# Nanobody design against the vacuolar H+-transporting ATPase F subunit

The target was the vacuolar H+-transporting two-sector ATPase F subunit from Betaproteobacteria.

Target sequence: MTGPVYIGDEISAAGWRLTGVRVSTPGPGRETEAFASARGRASLVLVSAAVAARIDAAALSTAAGALTPLMLVLPDPQGEVETPGLAGRLRTQLGLEG

Starting nanobody, numbered sequentially rather than by an antibody scheme: DVQLVESGGGLVQAGGSLGLSCAASGTITSDNIMGWYRQAPGKQREMVATSGTDGSTKYADSAKGRFTISRDNAKNTVYLQMNSLKPEDTAVYYCNYDEIIDGIYGDSYWGQGTQVTVSS

Co-folded model of the target and the binder:
């Protein structure tokens, strides 16, 4: 099992890379496979809203009902949704920085 | 980083055939998935076919039976043979490389795209 994995587009992922969180930026049509790969190995799966909208609804429903790993759908950073402080607050809540 | 060099593309009449190829270079991961996507004007980019280093393949419904993806792992090159082409196949075709690190999808890389035009 690895630590948290963030799944998003390249722009949203740039901020998460700076935090040291493992990042996945699947191309269109590969979102469900990337999600499944992360769920099989990660302690927590963070998914941008844009990517989540393209994942098979059945896969999301299964993940939402599962005890582990937790899945969180995060606001899309297109525009202002993803702020620099959000990643830091999540890391602190998860204990990744200290 | 991974660089993708595409070749092929062009104008072909309906019912014809065309072959595309794409070579990956740079920091190549031992496990990866390469494939072809396409985007027609005013439409979203969609998967056409993918091929993993493990020999797995996946095809969009629109490509099944007409298109064949293959790859040469030694050359990190993926090929798309397109047969029985239709005007609806007209699009810019993009090569894609998804790295896989310890079983998890990593970064995704894209080629510049090559135009395929199928005349009626």
């Amino acid at each position: 099992m690895t630590g948290p994995v963030y799944i998003g587009d390249e722009i949203s992922a740039a901020g998460w890379r700076l935090t040291g969180v493992r990042v996945s930026t699947p191309g269109p049509g590969r979102e469900t496979e990337a999600f499944a790969s992360a769920r099989g190995r990660a302690s927590l799966v963070l998914v941008s809203a844009a990517v989540a909208a393209r994942i098979d609804a059945a896969a999301l429903s299964t993940a939402a009902g599962a005890l582990t790993p937790l899945m969180l759908v995060l606001p899309d950073p297109q525009g202002e949704v993803e702020t620099p402080g959000l990643a830091g607050r999540l890391r602190t809540q998860l204990g990744l920085e200290g | 980083d991974v660089q993708l060099v595409e070749s092929g593309g062009g104008l072909v009449q309906a019912g014809g055939s065309l072959g595309l190829s794409c070579a990956a270079s740079g920091t190549i991961t031992s496990d990866n998935i390469m494939g072809w996507y396409r985007q027609a004007p005013g439409k979203q980019r969609e998967m056409v076919a993918t091929s993993g280093t493990d020999g797995s393949t996946k095809y969009a419904d629109s490509a099944k039976g007409r298109f064949t993806i293959s790859r040469d792992n030694a050359k990190n090159t993926v090929y798309l043979q397109m047969n029985s082409l239709k005007p609806e196949d007209t699009a810019v075709y993009y090569c894609n490389y998804d790295e896989i690190i310890d079983g998890i999808y990593g970064d995704s890389y894209w080629g510049q795209g090559t135009q395929v035009t199928v005349s009626s």

Every structure and outcome here was predicted from a model of the interface, and none was measured.

## CDR1 and CDR2 at target R30

Step 1 changed the binder from I to V at position 33 and T to W at position 50. I33 had rested against target R30, which T50 only grazed. The pair came out ahead in the prediction and became the parent sequence. V33 kept the contact, while W50 lay against target R30 and E33. The broad indole ring may have covered these long side chains better than threonine could, although neither substitution was tested alone.

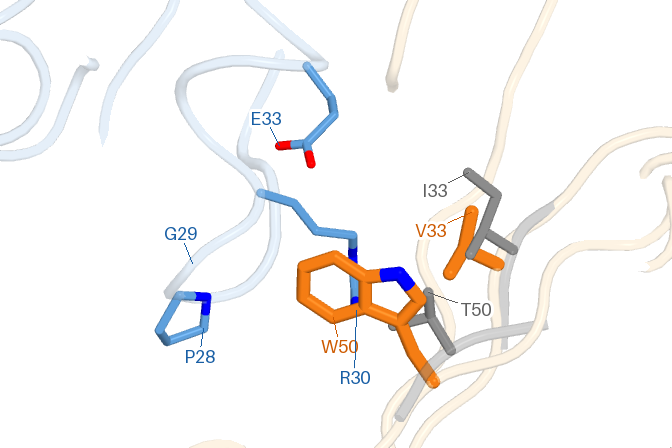
T to W at position 50 and I to V at position 33 near target R30 and E33, with old side chains in gray, new ones in orange and target residues in blue. Dashes in these pictures mark polar contacts in a single prediction; the description keeps to bonds found in a majority of the models.

## CDR3 along the target helix and neighbouring loop

Step 2 combined G to Q at position 103 with Y to L at position 105. G103 had hardly reached target S37 and R41. Y105 had lain against target R30, E33 and A34, with its backbone hydrogen-bonded to S24. The result was a large predicted loss, and the parent sequence stayed. Q103 reached target R41, but L105 lacked the R30 contact, and binder D98 lost its hold on target P26 and G27. Looser packing around that loop may have contributed.

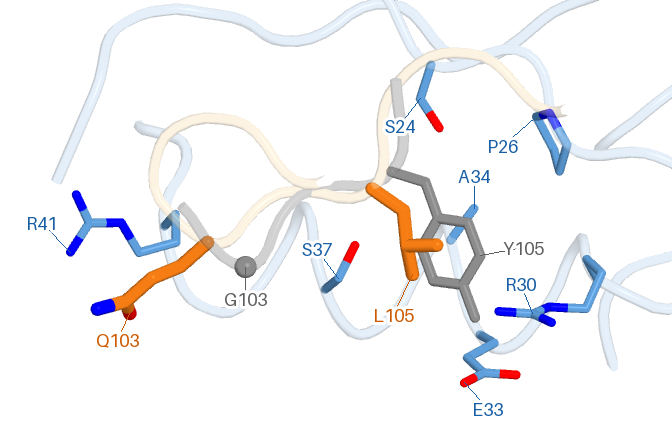
Y to L at position 105 and G to Q at position 103, with target R30, E33, A34 and R41.

Step 3 introduced G to W at position 103 and D to W at position 107. The glycine had made little contact, while D107 had formed a salt bridge with target R17, close to the like-charged E10. This variant came out behind in the prediction and was dropped. W103 spread over target V5, R22, A38 and R41, and W107 met E10. The added packing apparently did not repay the loss of the salt bridge and of the backbone hydrogen bonds from binder I101 and D102 to target R22 and R41.

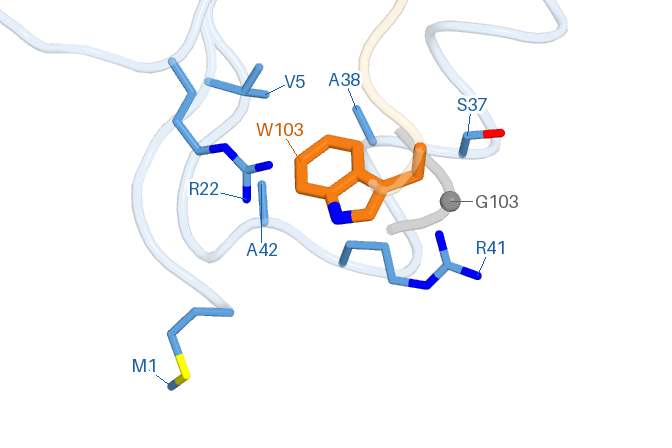
G to W at position 103, with target V5, R22, A38 and R41.

Step 4 tried D to Y at position 98 and D to R at position 102. D98 had touched target P26, hydrogen-bonded to the G27 backbone and formed a salt bridge with R30. The backbone of D102 had bonded to target R41. The prediction put this pair far behind, and it was discarded. No reliable pose emerged, so new contacts could not explain the result. Removing two acids beside an arginine-rich surface was one plausible cause.

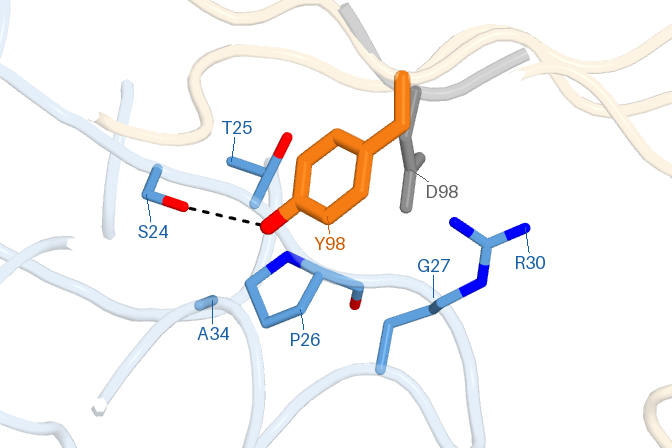
D to Y at position 98, with target P26, G27 and R30.

Step 5 paired D to R at position 102 with G to L at position 103. Both old residues had sat by target R41, D102 bonding through its backbone and G103 just brushing it. A large predicted loss left the parent sequence unchanged. L103 leaned on target R41, while R102 came close to target R22. Charge repulsion, the loss of glycine's backbone freedom, or both could have been responsible.

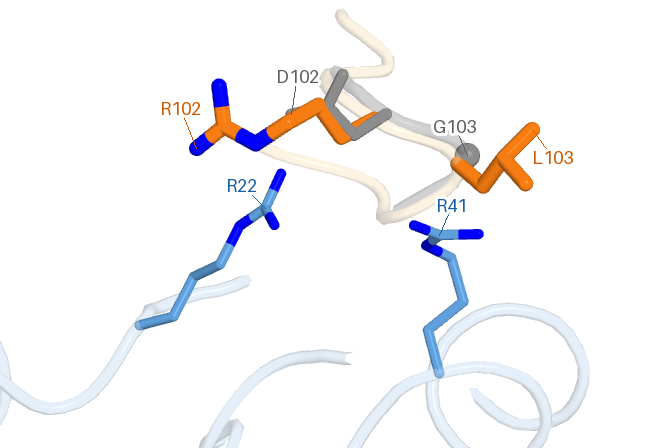
D to R at position 102 and G to L at position 103, with target R22 and R41.

Step 6 made a single substitution, S to N at position 108. In the parent sequence, S108 had only skimmed target T25, P26 and G27. The change brought a predicted gain and was carried forward. N108 hydrogen-bonded to the backbone of target T25 and rested on G27, and binder Y105 picked up a contact with target P26. The longer amide side chain probably bridged a gap that serine spanned poorly.

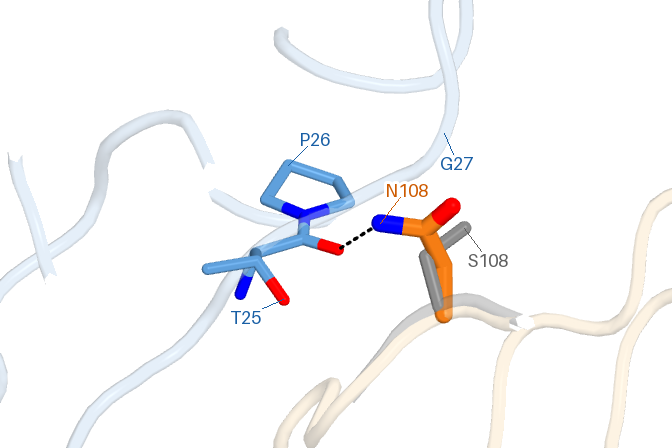
S to N at position 108, with target T25, P26 and G27.

Step 7 changed D to E at position 98 and Y to S at position 105. At this point D98 touched target P26 and bonded to the G27 backbone. Y105 covered target P26, R30, E33 and A34, with hydrogen bonds to S24 and R30. The pair came out ahead in the prediction, and both substitutions were kept. E98 retained the loop contacts and added packing and a salt bridge with target R30. S105 gave up the helix packing but kept both hydrogen bonds and the P26 contact, while binder W50 gained a bond to the backbone of target G29. A longer acid and a smaller neighbour may have fitted better together around R30.

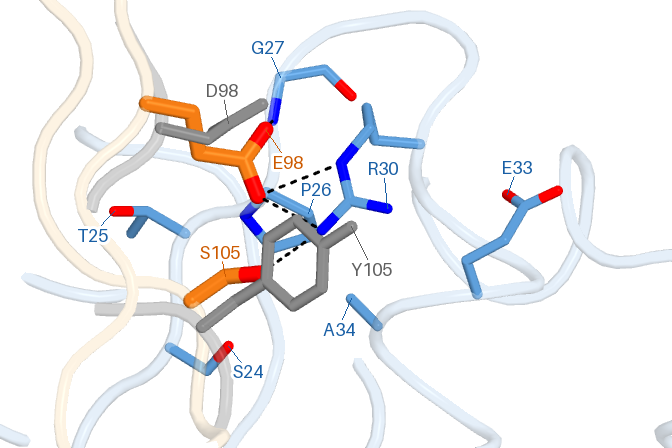
Y to S at position 105 and D to E at position 98, with target S24, P26, G27 and R30.

Step 8 tested S to P at position 105 and D to E at position 107. S105 had touched target P26 and bonded to S24 and R30, and D107 had paired with target R17 near E10. A predicted loss followed, so neither was retained. E107 preserved the salt bridge, but P105 traded the target P26 and R30 contacts for A34. Binder V33 and W50 also lost contacts. The missing hydroxyl or proline's rigid backbone may have unsettled the region around target R30.

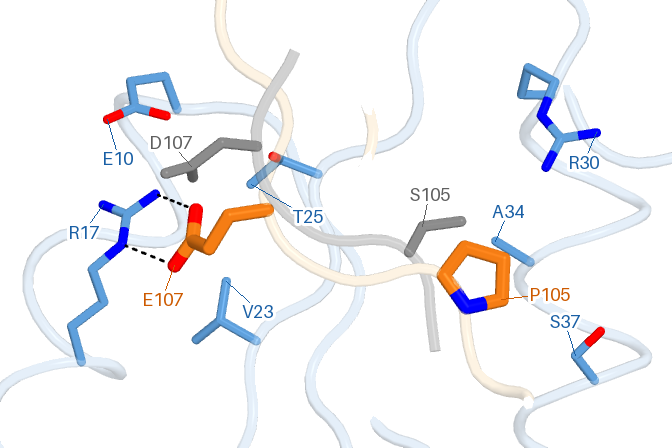
S to P at position 105 and D to E at position 107, with target E10, R17, R30 and A34.

## Binder position 33 beside target R30

Step 9 substituted V to R at position 33, where valine had packed against target R30. The variant fell far behind in the prediction and was set aside. R33 still touched target R30 but placed two positive charges together, and binder W50 lost its contacts with target G29, R30 and E33. Repulsion and crowding of the tryptophan were the likely costs.

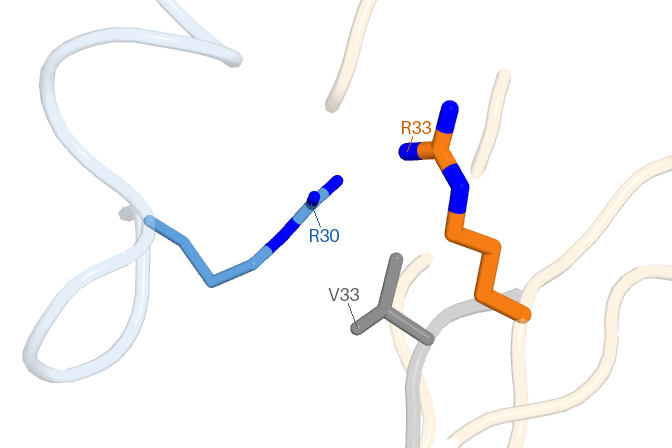
V to R at position 33, with target R30.

Step 10 combined V to T at position 33 with G to L at position 103. V33 had rested on target R30, and G103 had scarcely met S37 and R41. The predicted loss was large, and the parent sequence stood. T33 kept the target R30 contact and L103 added one with R41, so the contacts offered no clear explanation. Since each earlier replacement of G103 had also accompanied a loss, the binder loop may have needed glycine's flexibility.

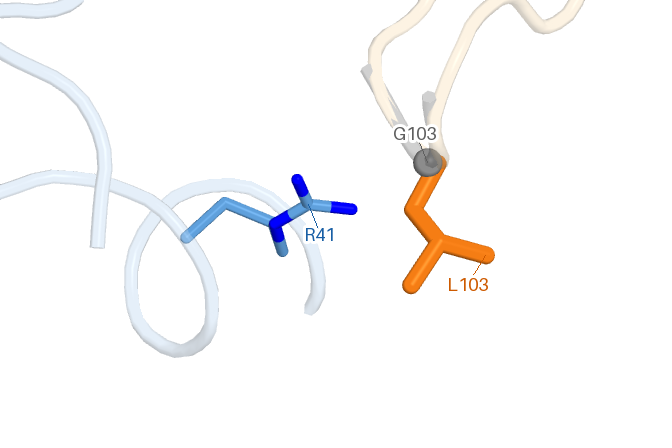
G to L at position 103, with target R41.

## CDR3 against the target strands and T25

Step 11 made I to L at position 104 and D to N at position 107. I104 had nestled among target V5, R22, S24, A38 and R41, while D107 had sat near both R17 and E10. This gave a predicted gain and a new parent sequence. L104 held the same patch apart from S24, and N107 lost the salt bridge and made little contact. Binder S105 settled against target S24 and T25, and the backbone of binder N108 bonded to target E10. Relief of repulsion near E10 may have helped, though its effect could not be separated from that of leucine's shape.

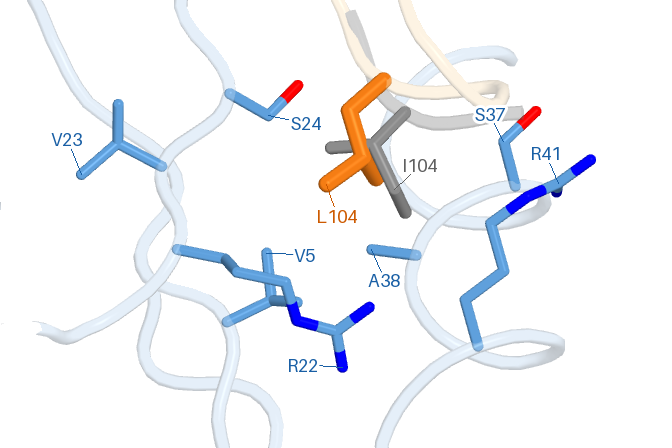
I to L at position 104, with target V5, R22, A38 and R41.

Step 12 restored two starting residues, with E to D at position 98 and S to Y at position 105. E98 had engaged target P26, G27 and R30, and S105 had run along S24, T25 and P26. The reversion came out far behind in the prediction and was not kept. D98 retained the salt bridge and hydrogen bond but no longer packed against target P26 or R30. Y105 reached target R30 and A34, while binder N108 lost its bond to the target T25 backbone. As in step 7, glutamate with serine seemed the better-fitting pair.

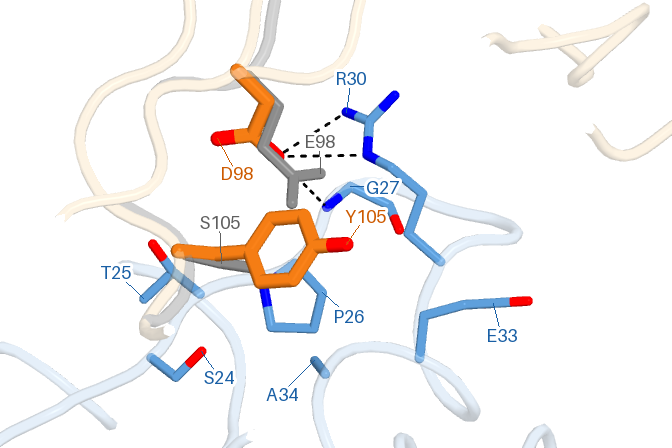
S to Y at position 105 and E to D at position 98, with target T25, P26, R30 and A34.

Step 13 introduced G to I at position 103 and L to P at position 104. G103 had been nearly free of contacts, whereas L104 had occupied the patch of target V5, R22, A38 and R41. The pair was dropped after a large predicted loss. The binder shifted its pose, I103 found no stable partner, and P104 only grazed target R17 and V23. Two conformationally restricted residues in a row probably reshaped the loop and drew it off the patch.

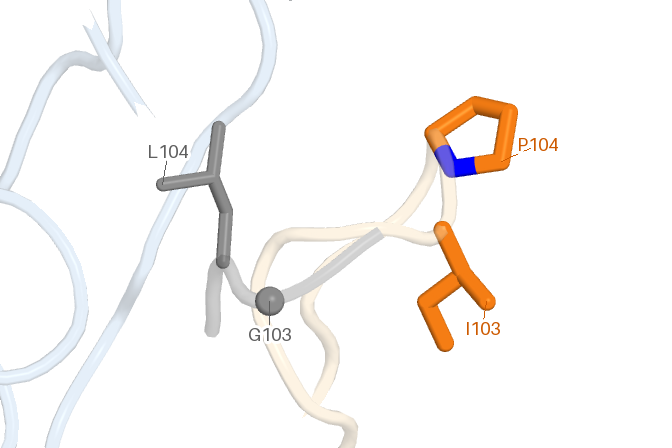
L to P at position 104 and G to I at position 103, with the old binder laid onto the new pose and no target residue near enough to draw.

Step 14 tried L to T at position 104 and S to H at position 105. L104 had covered the patch around target V5 and A38, and S105 had made backbone hydrogen bonds to target S24 and T25. The prediction placed the variant far behind the parent sequence, which was retained. T104 touched only target S24, and H105 only A34. Threonine was probably too small and polar for the patch, and the lost hydrogen bonds may have added to the cost.

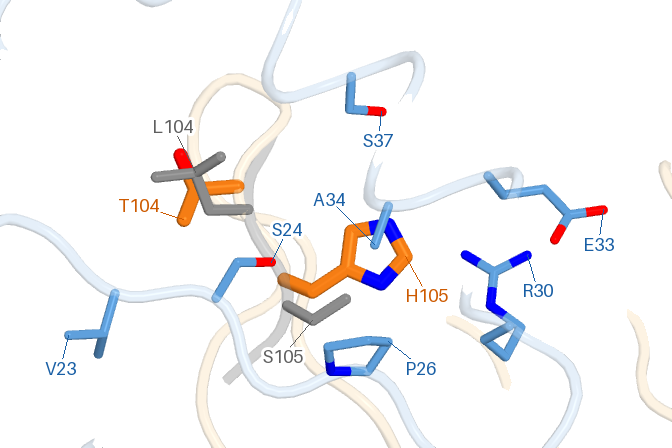
S to H at position 105 and L to T at position 104, with target S24, P26, R30 and A34.

Step 15 changed L to E at position 104 and S to I at position 105. Leucine had contacted target V5, A38, R22 and R41, and serine had followed target S24 through P26. This produced a large predicted loss, and neither substitution was adopted. E104 formed salt bridges with both arginines but left V5, while I105 moved toward target E33 and A34. Binder V33, Y37 and W50 lost contacts with target R30, P28 and G29, respectively. The new charge pairs apparently could not offset the disturbed fit.

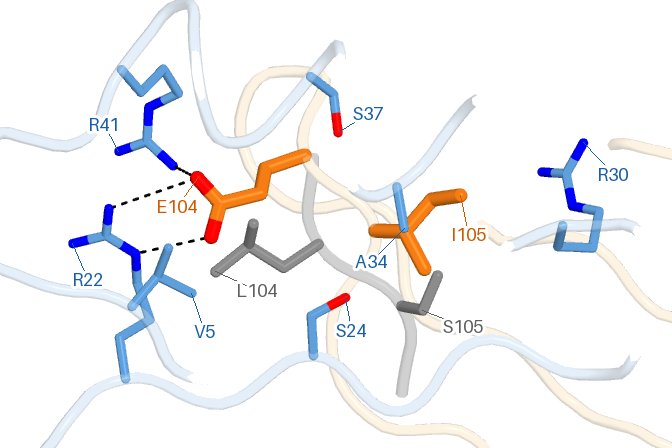
S to I at position 105 and L to E at position 104, with target V5, R22, A34 and R41.

Step 16 paired S to H at position 105 with N to S at position 108. S105 had lain along target S24 through P26, and N108 had hydrogen-bonded to target E10 and T25. The design came out far behind in the prediction and was discarded. H105 kept the backbone bonds, but S108 made no lasting contact. Binder L104 also lost target R41, and binder W110 lost target P28. Losing the asparagine probably mattered, given step 6, and histidine's bulk may have contributed too.

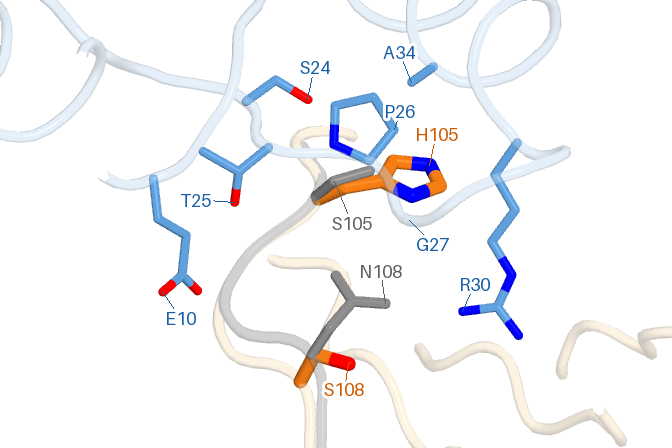
S to H at position 105 and N to S at position 108, with target E10, S24, T25 and P26.

## The whole interface

The best design came from step 11 and was far ahead of the start in the prediction. It carried V33, W50, E98, L104, S105, N107 and N108 in place of the starting residues.

Final sequence: DVQLVESGGGLVQAGGSLGLSCAASGTITSDNVMGWYRQAPGKQREMVAWSGTDGSTKYADSAKGRFTISRDNAKNTVYLQMNSLKPEDTAVYYCNYEEIIDGLSGNNYWGQGTQVTVSS

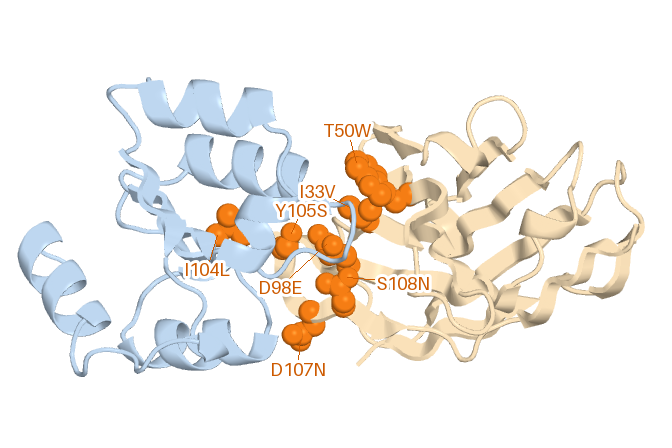
The final complex, with the target in pale blue, the binder in pale orange and side chains that differ from the start as orange spheres.

Around target R30, the predictions favored a small hydrophobic residue at binder position 33, a broad aromatic at 50 and glutamate at 98. Binder Y37 and W110 supported this group at target P28, and binder K58 paired with target E33. The patch of target V5, R22, A38 and R41 suited an aliphatic residue such as leucine at binder position 104. Along target S24 through P26, the predictions favored serine at binder position 105 and asparagine at 108, with backbone hydrogen bonds from binder S105 and G106. A neutral amide was accepted at binder position 107, near target E10. Of the retained substitutions, only N108 was introduced alone, so the others were supported as pairs.

The predictions disfavored arginine at binder position 33, and variants with arginine at 102 also fell behind, both positions lying near target arginines. So did every variant that replaced G103, put proline or a polar residue at 104, or exchanged S105 for something larger or more rigid, although these changes always came in pairs. Extra packing or salt bridges brought no predicted benefit when they came at the expense of the fit along the target's strand and loop.